The target is 50S ribosomal protein L25: MELTIECSKRDPKSKPNALRRQGLLPAVLYGHDGANSISLTVNEREMSTLLRKAKVQETPIMVNIPDLSWNGEAIVQEVQTHPWKKEIYHISFFVQK

The starting binder is an antibody Fv: VH: QVQLQESGPGLVKPSETLSLTCTVSGFSISSSSLHWVRQAPGKGLEWLGVIHYGLPPNYNTPFTSRLTISVDTSKNQFSLKLSSVTAADTAVYYCARMSEGYIDHWGQGTLVTVSS VL: EIVLTQSPDFQSVTPKEKVTITCRASQSVSKYLHWYQQKPDQSPKLLIKHATTLVSGIPSRFSGSGSGTDFTLTINSLEAEDAATYYCQQVLNTPLTFGQGTKLEIK

This is the structural model for those sequences.
């Protein structure tokens, strides 16, 4: 079963707390050839559901970014959580190829 | 002013490689998703693929083994190579820029005929 | 692959009439659907983005509606220059797909 997640391109003016109030998480996609990172947002509930099924740094997932017309295989490289609330704060995706 | 212009040979022999270049101006090629779309004579639009600088390209399924899309940021150009062509690849080829999830600019198109 | 089916394939219409063109997706594309106009020997031109948003510079007689799987392009008082072929396009998932096109001619 292929795991998938939809992300949107992040507005560079957006504030992280404002995003979280909308049920969105800030994220980044990187690891592409010679590449800059791409700032994204992802739905918090969908991401939490994905993380129950995927091992960080191990499980391949399909990332879909309609704003860029891009689909690609990546891993969740890092999950940053709030130190005492244990809520997800930020997600890093690393492109597999 | 945003402009895209396709260039390349108008006639390609069967089994050879079709090679096209799109030269862009008025924007940085690294800031947009860039598409190739074709249209056979009298037919509808067919999406070929997309490239966004820094990410692997995505290709339409029938073309995954024959199609290569690449970017040259120093020349503000991106290109299409389609190998092993047949008469079915005869079409007008368009390059296009995508902004915010929709194509907002198209090139004028260039007809490529595959014929002996 | 998400298939887009337009209706009708062809329509001959009288000026000033209201014209509707439909696009049905084989699965939900949310609002990730766009409409293009293509006149003979020209590149396509974007009319409607994200199902309902009229592009700046496009006449207000054009409008789009729908979400999910069923979408409509409306021309509310056809003009002679609207004779063209119209395509819907989904951009939710690659491969991106176009409808087969709807050709409008003036009677």
């Amino acid at each position: 079963m292929e795991l998938t997640i939809e992300c949107s391109k992040r507005d560079p003016k957006s504030k992280p707390n404002a995003l979280r109030r909308q049920g969105l998480l800030p994220a980044v996609l990187y690891g592409h050839d010679g590449a800059n990172s791409i700032s994204l947002t992802v739905n918090e509930r969908e991401m939490s559901t994905l993380l129950r099924k995927a091992k960080v740094q191990e499980t391949p997932i399909m990332v879909n970014i309609p704003d860029l017309s891009w689909n690609g295989e990546a891993i969740v490289q890092e999950v940053q959580t709030h130190p005492w609330k244990k809520e997800i704060y930020h997600i890093s995706f690393f492109v597999q190829k | 002013q945003v402009q895209l212009q396709e260039s390349g040979p108008g006639l390609v022999k069967p089994s050879e490689t079709l090679s096209l270049t799109c030269t862009v101006s008025g924007f940085s090629i690294s800031s947009s998703s860039l598409h190739w779309v074709r249209q056979a004579p009298g037919k509808g639009l067919e999406w070929l693929g997309v490239i966004h600088y820094g990410l692997p390209p995505n290709y339409n399924t029938p073309f995954t083994s024959r199609l290569t899309i690449s970017v040259d940021t120093s020349k503000n150009q991106f290109s299409l190579k389609l190998s092993s062509v047949t008469a079915a690849d005869t079409a007008v080829y368009y390059c296009a820029r995508m902004s915010e999830g929709y194509i907002d600019h198209w090139g004028q198109g260039t007809l490529v005929t595959v014929s002996s | 692959e998400i298939v887009l089916t337009q209706s009708p394939d062809f329509q001959s219409v009288t000026p000033k009439e209201k014209v509707t063109i439909t696009c049905r997706a084989s699965q939900s594309v949310s609002k990730y659907l766009h409409w293009y106009q293509q006149k003979p020997d020209q590149s396509p031109k974007l009319l409607i983005k994200h199902a309902t948003t009229l592009v700046s510079g496009i006449p207000s007689r054009f409008s789009g509606s729908g979400s999910g799987t069923d979408f409509t392009l409306t021309i509310n008082s056809l003009e002679a220059e609207d004779a063209a072929t119209y395509y819907c396009q989904q951009v939710l998932n690659t491969p991106l797909t176009f409808g087969q096109g709807t050709k409008l001619e003036i009677k």

The site centres on the target's helical turn, Pro66 to Leu68, and the strand that follows, Ser69 to Asn71. The antibody's heavy chain covers Leu68 and a hydrophobic patch of Leu29, Ile38, Trp70 and Val95. Its light chain meets Asn64, Pro66, Ser69 and Asn71, with Glu6 nearby.

Binder residues are marked heavy or light and numbered sequentially along each chain, and unmarked residues belong to the target. Every structure and outcome here is a computed prediction, and none comes from an assay. Each design is made from the best one so far, the incumbent.

## Design 1: heavy Leu55→Thr/Pro56→Tyr

In CDR-H2, heavy Leu55 rests against Leu29, Ile38 and Trp70. Heavy Pro56 touches Trp70 and Val95, and its backbone hydrogen-bonds to Trp70. If you make both substitutions, predicted binding drops sharply.

No reliable pose emerges. The pair probably spoils the loop's fit to the hydrophobic patch, though the blame cannot be divided.

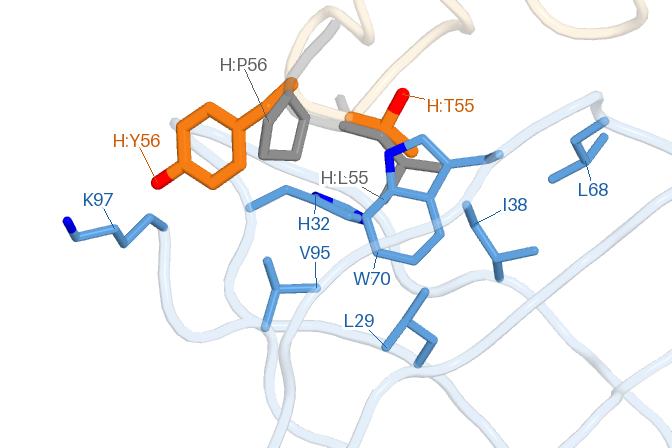
Heavy Leu55→Thr/Pro56→Tyr laid onto the earlier pose, with old side chains gray, new ones orange, and target residues including Leu29, Ile38 and Trp70 blue. The close-ups each come from a single predicted structure, whose polar contacts are dashed; a bond that most other predictions lack is treated as absent in the text.

## Design 2: light Leu92→Lys

Light Leu92, in CDR-L3, hydrogen-bonds to Asn64 through its backbone. Built from the starting antibody, the lysine variant is the stronger predicted binder and becomes the incumbent.

The lysine keeps that backbone bond, adds another hydrogen bond to Asn64 and forms a salt bridge with Glu6. The gain likely comes from engaging polar groups that a leucine side chain cannot.

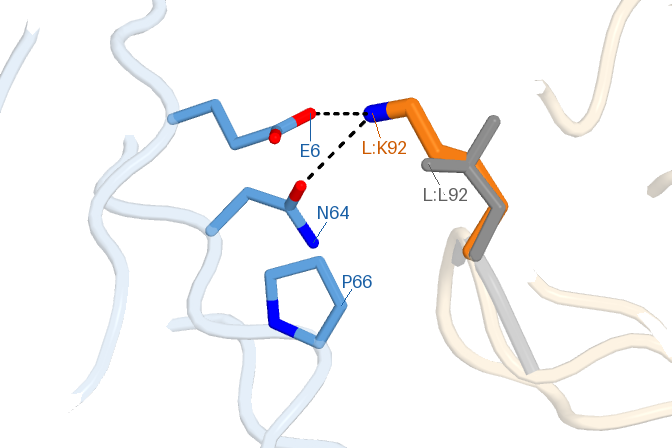
Light Leu92→Lys beside Glu6, Asn64 and Pro66.

## Design 3: light Leu96→His

Light Leu96, also in CDR-L3, lies against Ser69. Relative to the incumbent, modelled binding deteriorates with histidine here.

The ring still touches Ser69, but light Lys92 loses a hydrogen bond to Asn64. A rigid, polar side chain may fit less comfortably and shift the loop.

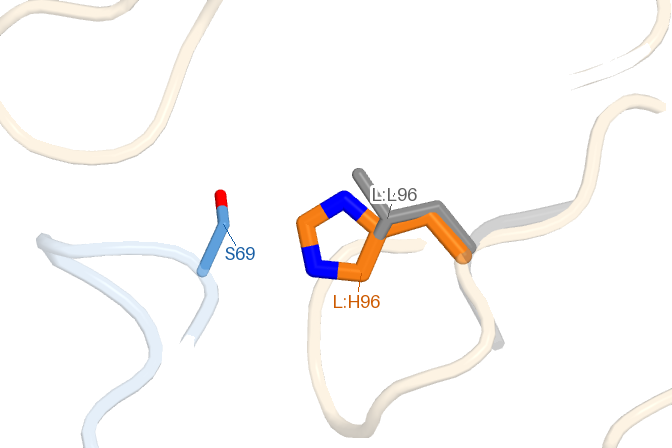
Light Leu96→His next to Ser69.

## Design 4: heavy Ser33→Ile

In CDR-H1, heavy Ser33 touches Leu68 and hydrogen-bonds to its backbone. With isoleucine, the antibody is expected to bind more loosely.

Contact with Leu68 survives, while the hydrogen bond goes. The branched side chain may simply be too bulky so close to the target's helical turn.

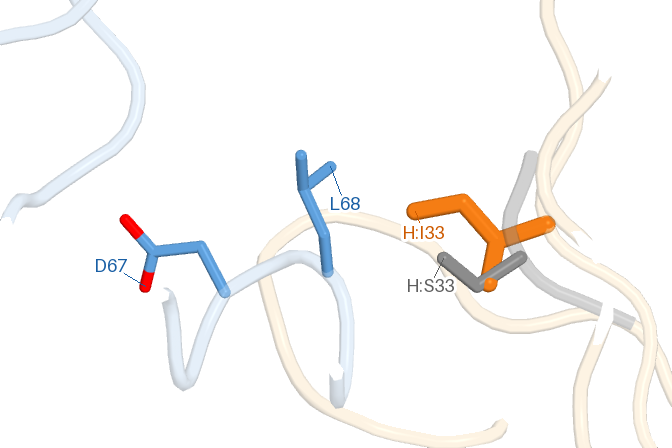
Heavy Ser33→Ile near Asp67 and Leu68.

## Design 5: heavy Met98→Trp/light Thr52→Ser

Heavy Met98, in CDR-H3, sits against Ser69, whereas light Thr52, in CDR-L2, has no lasting contact with the target. Make these substitutions together and computed binding falls steeply.

The antibody can no longer be placed with confidence. Crowding by tryptophan near the centre of the site seems the likelier cause, but neither substitution is tested alone.

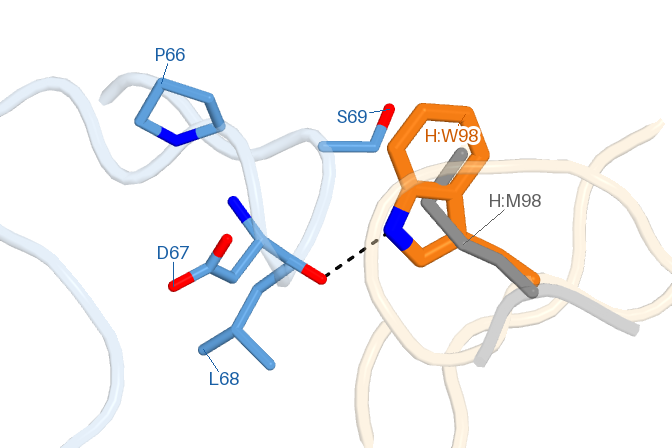
Heavy Met98→Trp with target residues Pro66 to Ser69.

## Design 6: heavy Tyr53→His/light Tyr32→Pro

In the incumbent, heavy Tyr53 of CDR-H2 leans on Asn36, and light Tyr32 of CDR-L1 touches Pro66 and hydrogen-bonds to Glu6. The double variant is the weaker predicted binder.

The histidine only grazes Asn36, the proline makes no stable contact, and light Lys92 loses a hydrogen bond to Asn64. Removing the light-chain tyrosine plausibly weakens this edge of the interface, although either substitution could contribute.

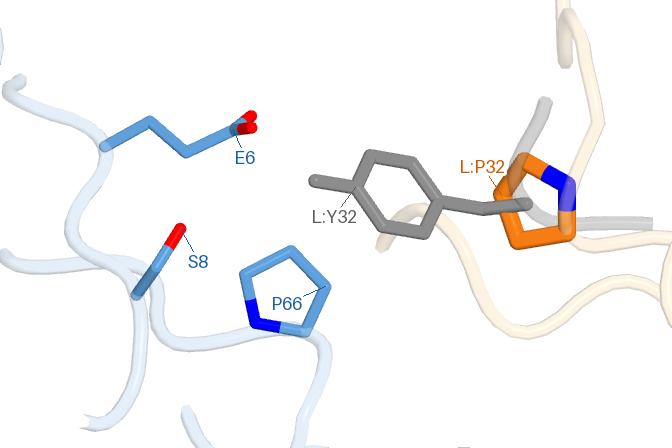
Light Tyr32→Pro near Glu6, Ser8 and Pro66.

## Design 7: heavy Ser33→Leu/light Tyr32→His

This pair replaces the serine that meets Leu68 and the tyrosine that spans Glu6 and Pro66. Against the incumbent, predicted binding deteriorates severely.

There is no dependable pose to inspect. Leucine may crowd Leu68, and the shorter histidine may fall short of Glu6, but both explanations are guesses.

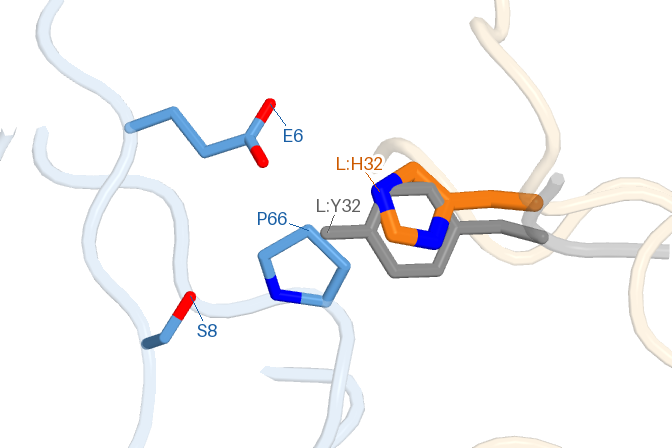
Light Tyr32→His with Glu6, Ser8 and Pro66.

## Design 8: light Lys92→His

Light Lys92 forms a salt bridge with Glu6 and hydrogen-bonds to Asn64. With histidine, the antibody is predicted to bind much like the incumbent, so lysine stays.

Histidine hydrogen-bonds to Glu6 and keeps the backbone bond to Asn64, while light Tyr32 loses its bond to Glu6. This suggests that a polar partner for Glu6 is enough here, even without a salt bridge.

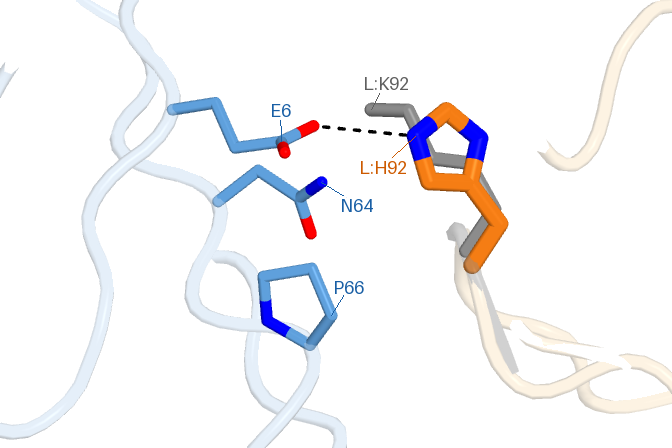
Light Lys92→His beside Glu6, Asn64 and Pro66.

## Design 9: heavy Ser33→Gly

Heavy Ser33 still touches Leu68 and bonds to its backbone. If you swap it for glycine, modelled binding goes down.

The position loses its hold on the target, and a new hydrogen bond from heavy His52 to the Leu68 backbone does not make up for it. Glycine probably leaves a gap or loosens the loop.

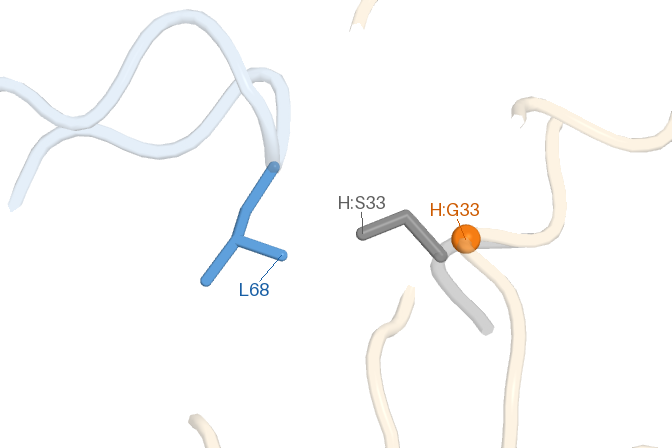
Heavy Ser33→Gly next to Leu68.

## Design 10: heavy Asn58→Val/light Leu96→Phe

Heavy Asn58, in CDR-H2, lies against Trp70 and hydrogen-bonds to the Asn71 backbone, while light Leu96 touches Ser69. The variant carrying both substitutions is by far the weaker predicted binder.

The antibody adopts a different pose, with the valine against Arg52 and the phenylalanine against Thr49 and Lys53. Losing the hydrogen bond, adding bulk near Ser69, or both may make the original pose unfavorable.

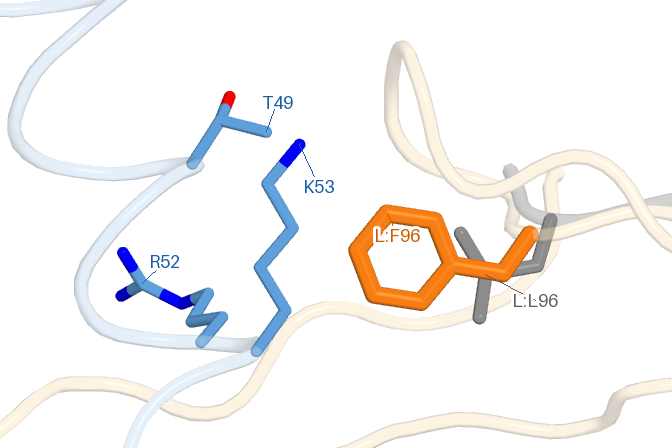
Light Leu96→Phe near Thr49, Arg52 and Lys53, with the old binder laid onto the new pose.

## Design 11: heavy Tyr53→Ile/Met98→Asn

Heavy Tyr53 contacts Asn36 in a target loop, and heavy Met98 contacts Ser69. Relative to the incumbent, computed binding improves, and both substitutions are carried forward.

The isoleucine only brushes Asn36 and Ile38, while the asparagine hydrogen-bonds to Ser69. A smaller, polar neighbor may suit that serine better than methionine does, but the gain belongs to the pair.

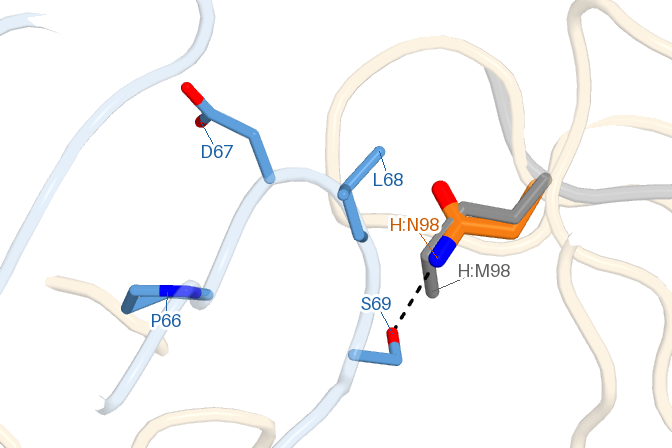
Heavy Met98→Asn with target residues Pro66 to Ser69.

## Design 12: heavy Asn58→Asp

Heavy Asn58 meets Trp70 and the backbone of Asn71. With aspartate, which has nearly the same shape, the antibody is expected to bind far more loosely.

A hydrogen bond to the Asn71 backbone remains, but the Trp70 contact goes. That seems a small change for so large a loss, and the cost of partly burying a negative charge may account for the rest.

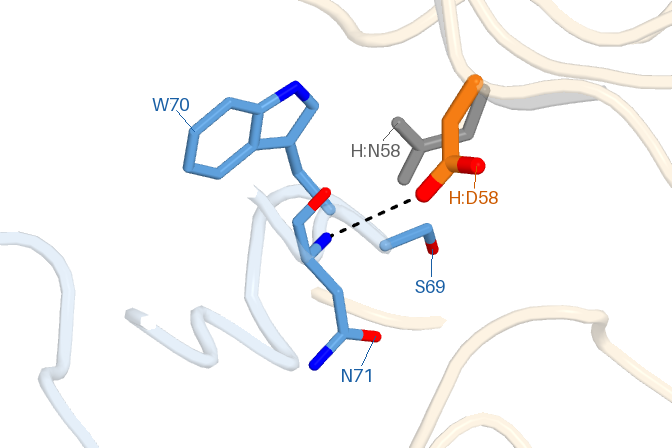
Heavy Asn58→Asp beside Ser69, Trp70 and Asn71.

## Design 13: heavy Asn98→Ser

Heavy Asn98 hydrogen-bonds to Ser69. If you shorten it to serine, predicted binding stays roughly put, and asparagine is retained.

The new serine scarcely reaches Ser69. Heavy Ser33 also loses its packing against Leu68, as does light Leu96 against Ser69. Apparently the asparagine's hydrogen bond is dispensable, and modest size or polarity may matter more.

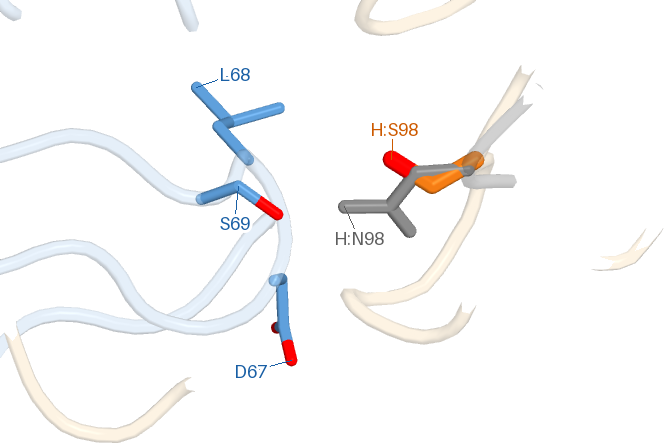
Heavy Asn98→Ser near Asp67, Leu68 and Ser69.

## Design 14: light Val91→Trp

Light Val91, in CDR-L3, makes only glancing contact with Pro66 and Ser69. Built from the incumbent, the tryptophan variant is the weaker modelled binder.

Tryptophan spreads across Asn64, Pro66 and Ser69 to Asn71, and hydrogen-bonds to the Ser69 backbone. The heavy chain gains contacts with Ile38 and Asp67 too. However, light Lys92 loses a hydrogen bond to Asn64, and light Asn93 loses its bonds to Asn64 and Asn71. The large ring seems to disrupt a polar network worth more than the added packing.

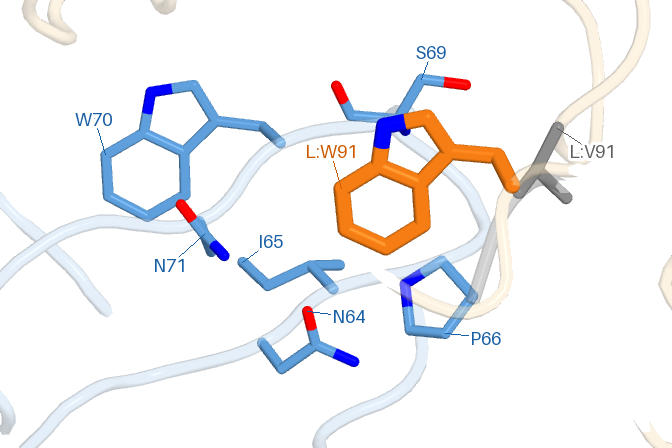
Light Val91→Trp among Asn64, Pro66, Ser69, Trp70 and Asn71.

## Design 15: heavy Ser33→Pro

Heavy Ser33 offers Leu68 both close contact and a hydrogen bond to its backbone. With proline, predicted binding improves, and this design becomes the incumbent.

Proline stays against Leu68 without the hydrogen bond. Heavy Asn98 gains a bond to the Asp67 backbone, and the backbone of heavy Gly101 gains one to Ser69, although heavy Leu55 slips off Leu29. The compact, rigid ring may fill the space without crowding it, letting CDR-H3 settle against the target.

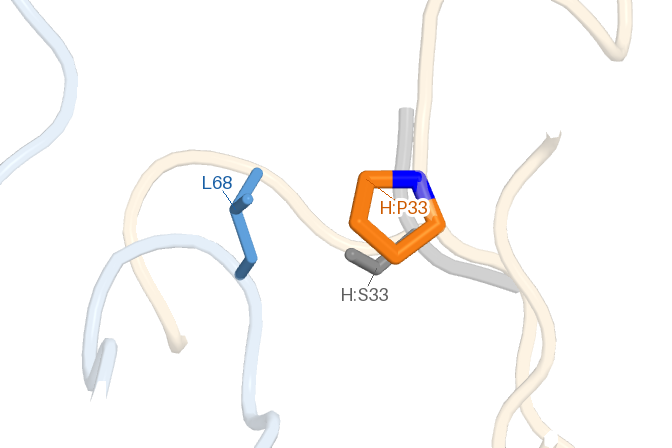
Heavy Ser33→Pro next to Leu68.

## Design 16: heavy Gly54→Asn/Leu55→Tyr

Heavy Gly54 skims Asp33 and Asn36, and heavy Leu55 now rests on Ile38 and Trp70. With both replaced, the antibody is predicted to bind more loosely.

The asparagine contacts Asn36. The tyrosine reaches Leu29, Tyr30, Ile38, Trp70 and Val95, and hydrogen-bonds to the backbones of Leu29 and Asn36. Meanwhile, packing is lost between heavy Pro56 and Trp70, and between light Tyr32 and Glu6. The extra bulk may displace its neighbors, or the loop may need glycine's flexibility.

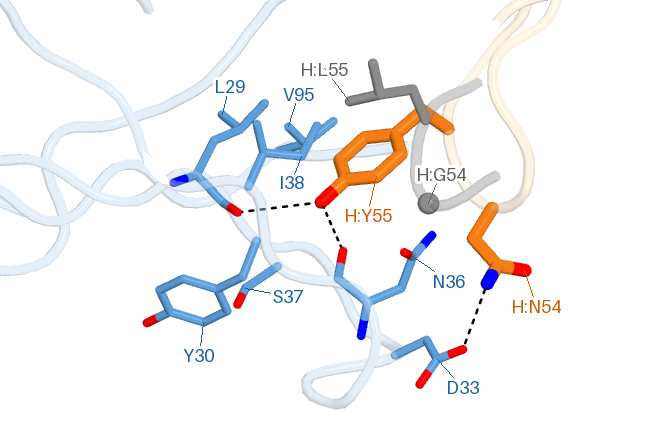
Heavy Gly54→Asn/Leu55→Tyr near Leu29, Tyr30, Asn36, Ile38 and Val95.

## Design 17: heavy Leu55→Asn

Here heavy Leu55, the partner of Ile38 and Trp70, changes alone. If you make it asparagine, computed binding plummets.

No trustworthy pose remains. Because the two side chains are similar in size, the likely problem is a polar amide facing a hydrophobic surface.

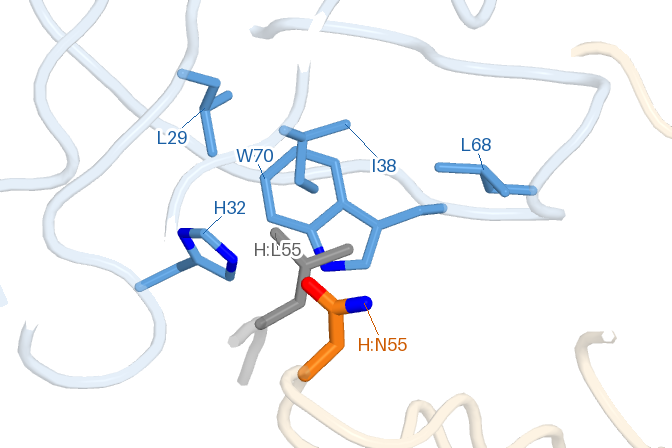
Heavy Leu55→Asn with Leu29, Ile38, Leu68 and Trp70.

## Design 18: light Asn93→Ile

Light Asn93, in CDR-L3, hydrogen-bonds to Asn64 and Asn71. The isoleucine variant is predicted to be neither clearly stronger nor weaker, so the incumbent stands.

Isoleucine lies against Asn71 without those bonds, and light Lys92 loses a bond to Asn64. New packing may offset the losses, which suggests that broken hydrogen bonds alone do not explain design 14.

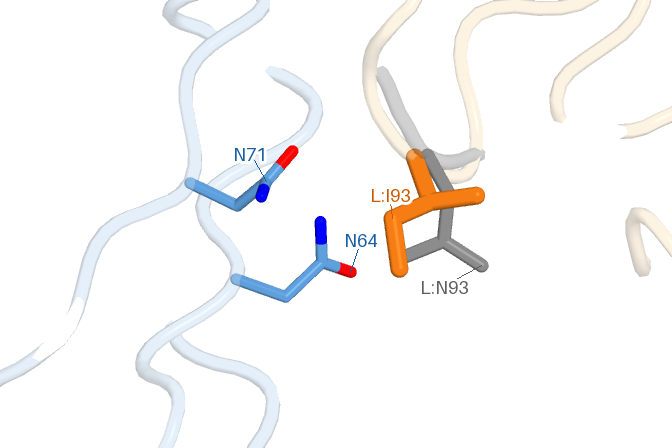
Light Asn93→Ile beside Asn64 and Asn71.

## What this target wants

The best overall is design 15: VH: QVQLQESGPGLVKPSETLSLTCTVSGFSISSSPLHWVRQAPGKGLEWLGVIHIGLPPNYNTPFTSRLTISVDTSKNQFSLKLSSVTAADTAVYYCARNSEGYIDHWGQGTLVTVSS VL: EIVLTQSPDFQSVTPKEKVTITCRASQSVSKYLHWYQQKPDQSPKLLIKHATTLVSGIPSRFSGSGSGTDFTLTINSLEAEDAATYYCQQVKNTPLTFGQGTKLEIK

It carries heavy Ser33→Pro/Tyr53→Ile/Met98→Asn and light Leu92→Lys. Its predicted binding is far better than that of the starting antibody, and its interface is modelled with confidence.

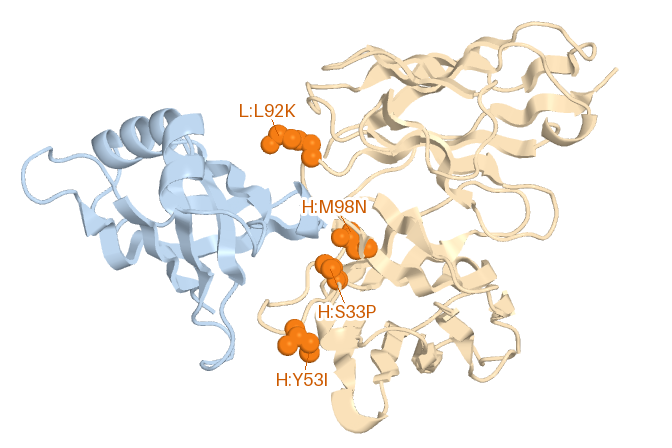
The final complex, with the target pale blue, the binder pale orange and the side chains that differ from the start as orange spheres.

On the hydrophobic patch, the predictions favor heavy Leu55 and heavy Pro56 covering Ile38, Trp70 and Val95, with a neutral asparagine at heavy 58 beside Trp70 and the Asn71 backbone. Around the helical turn they favor compact residues: proline at heavy 33 against Leu68, and asparagine or serine at heavy 98 near Ser69. The backbone of heavy Gly101 adds hydrogen bonds to Asp67 and Ser69.

On the light chain, they favor lysine or histidine at 92 to engage Glu6, and keeping tyrosine at 32, valine at 91 and leucine at 96. Light Thr94 bonds to Asn71, while light 93 accepts either asparagine or isoleucine.

The predictions argue against a small polar residue at heavy 55, a negative charge at heavy 58, and glycine or a bulky aliphatic residue at heavy 33. Every design that introduces a large aromatic side chain also fares worse, even when the ring touches more of the target.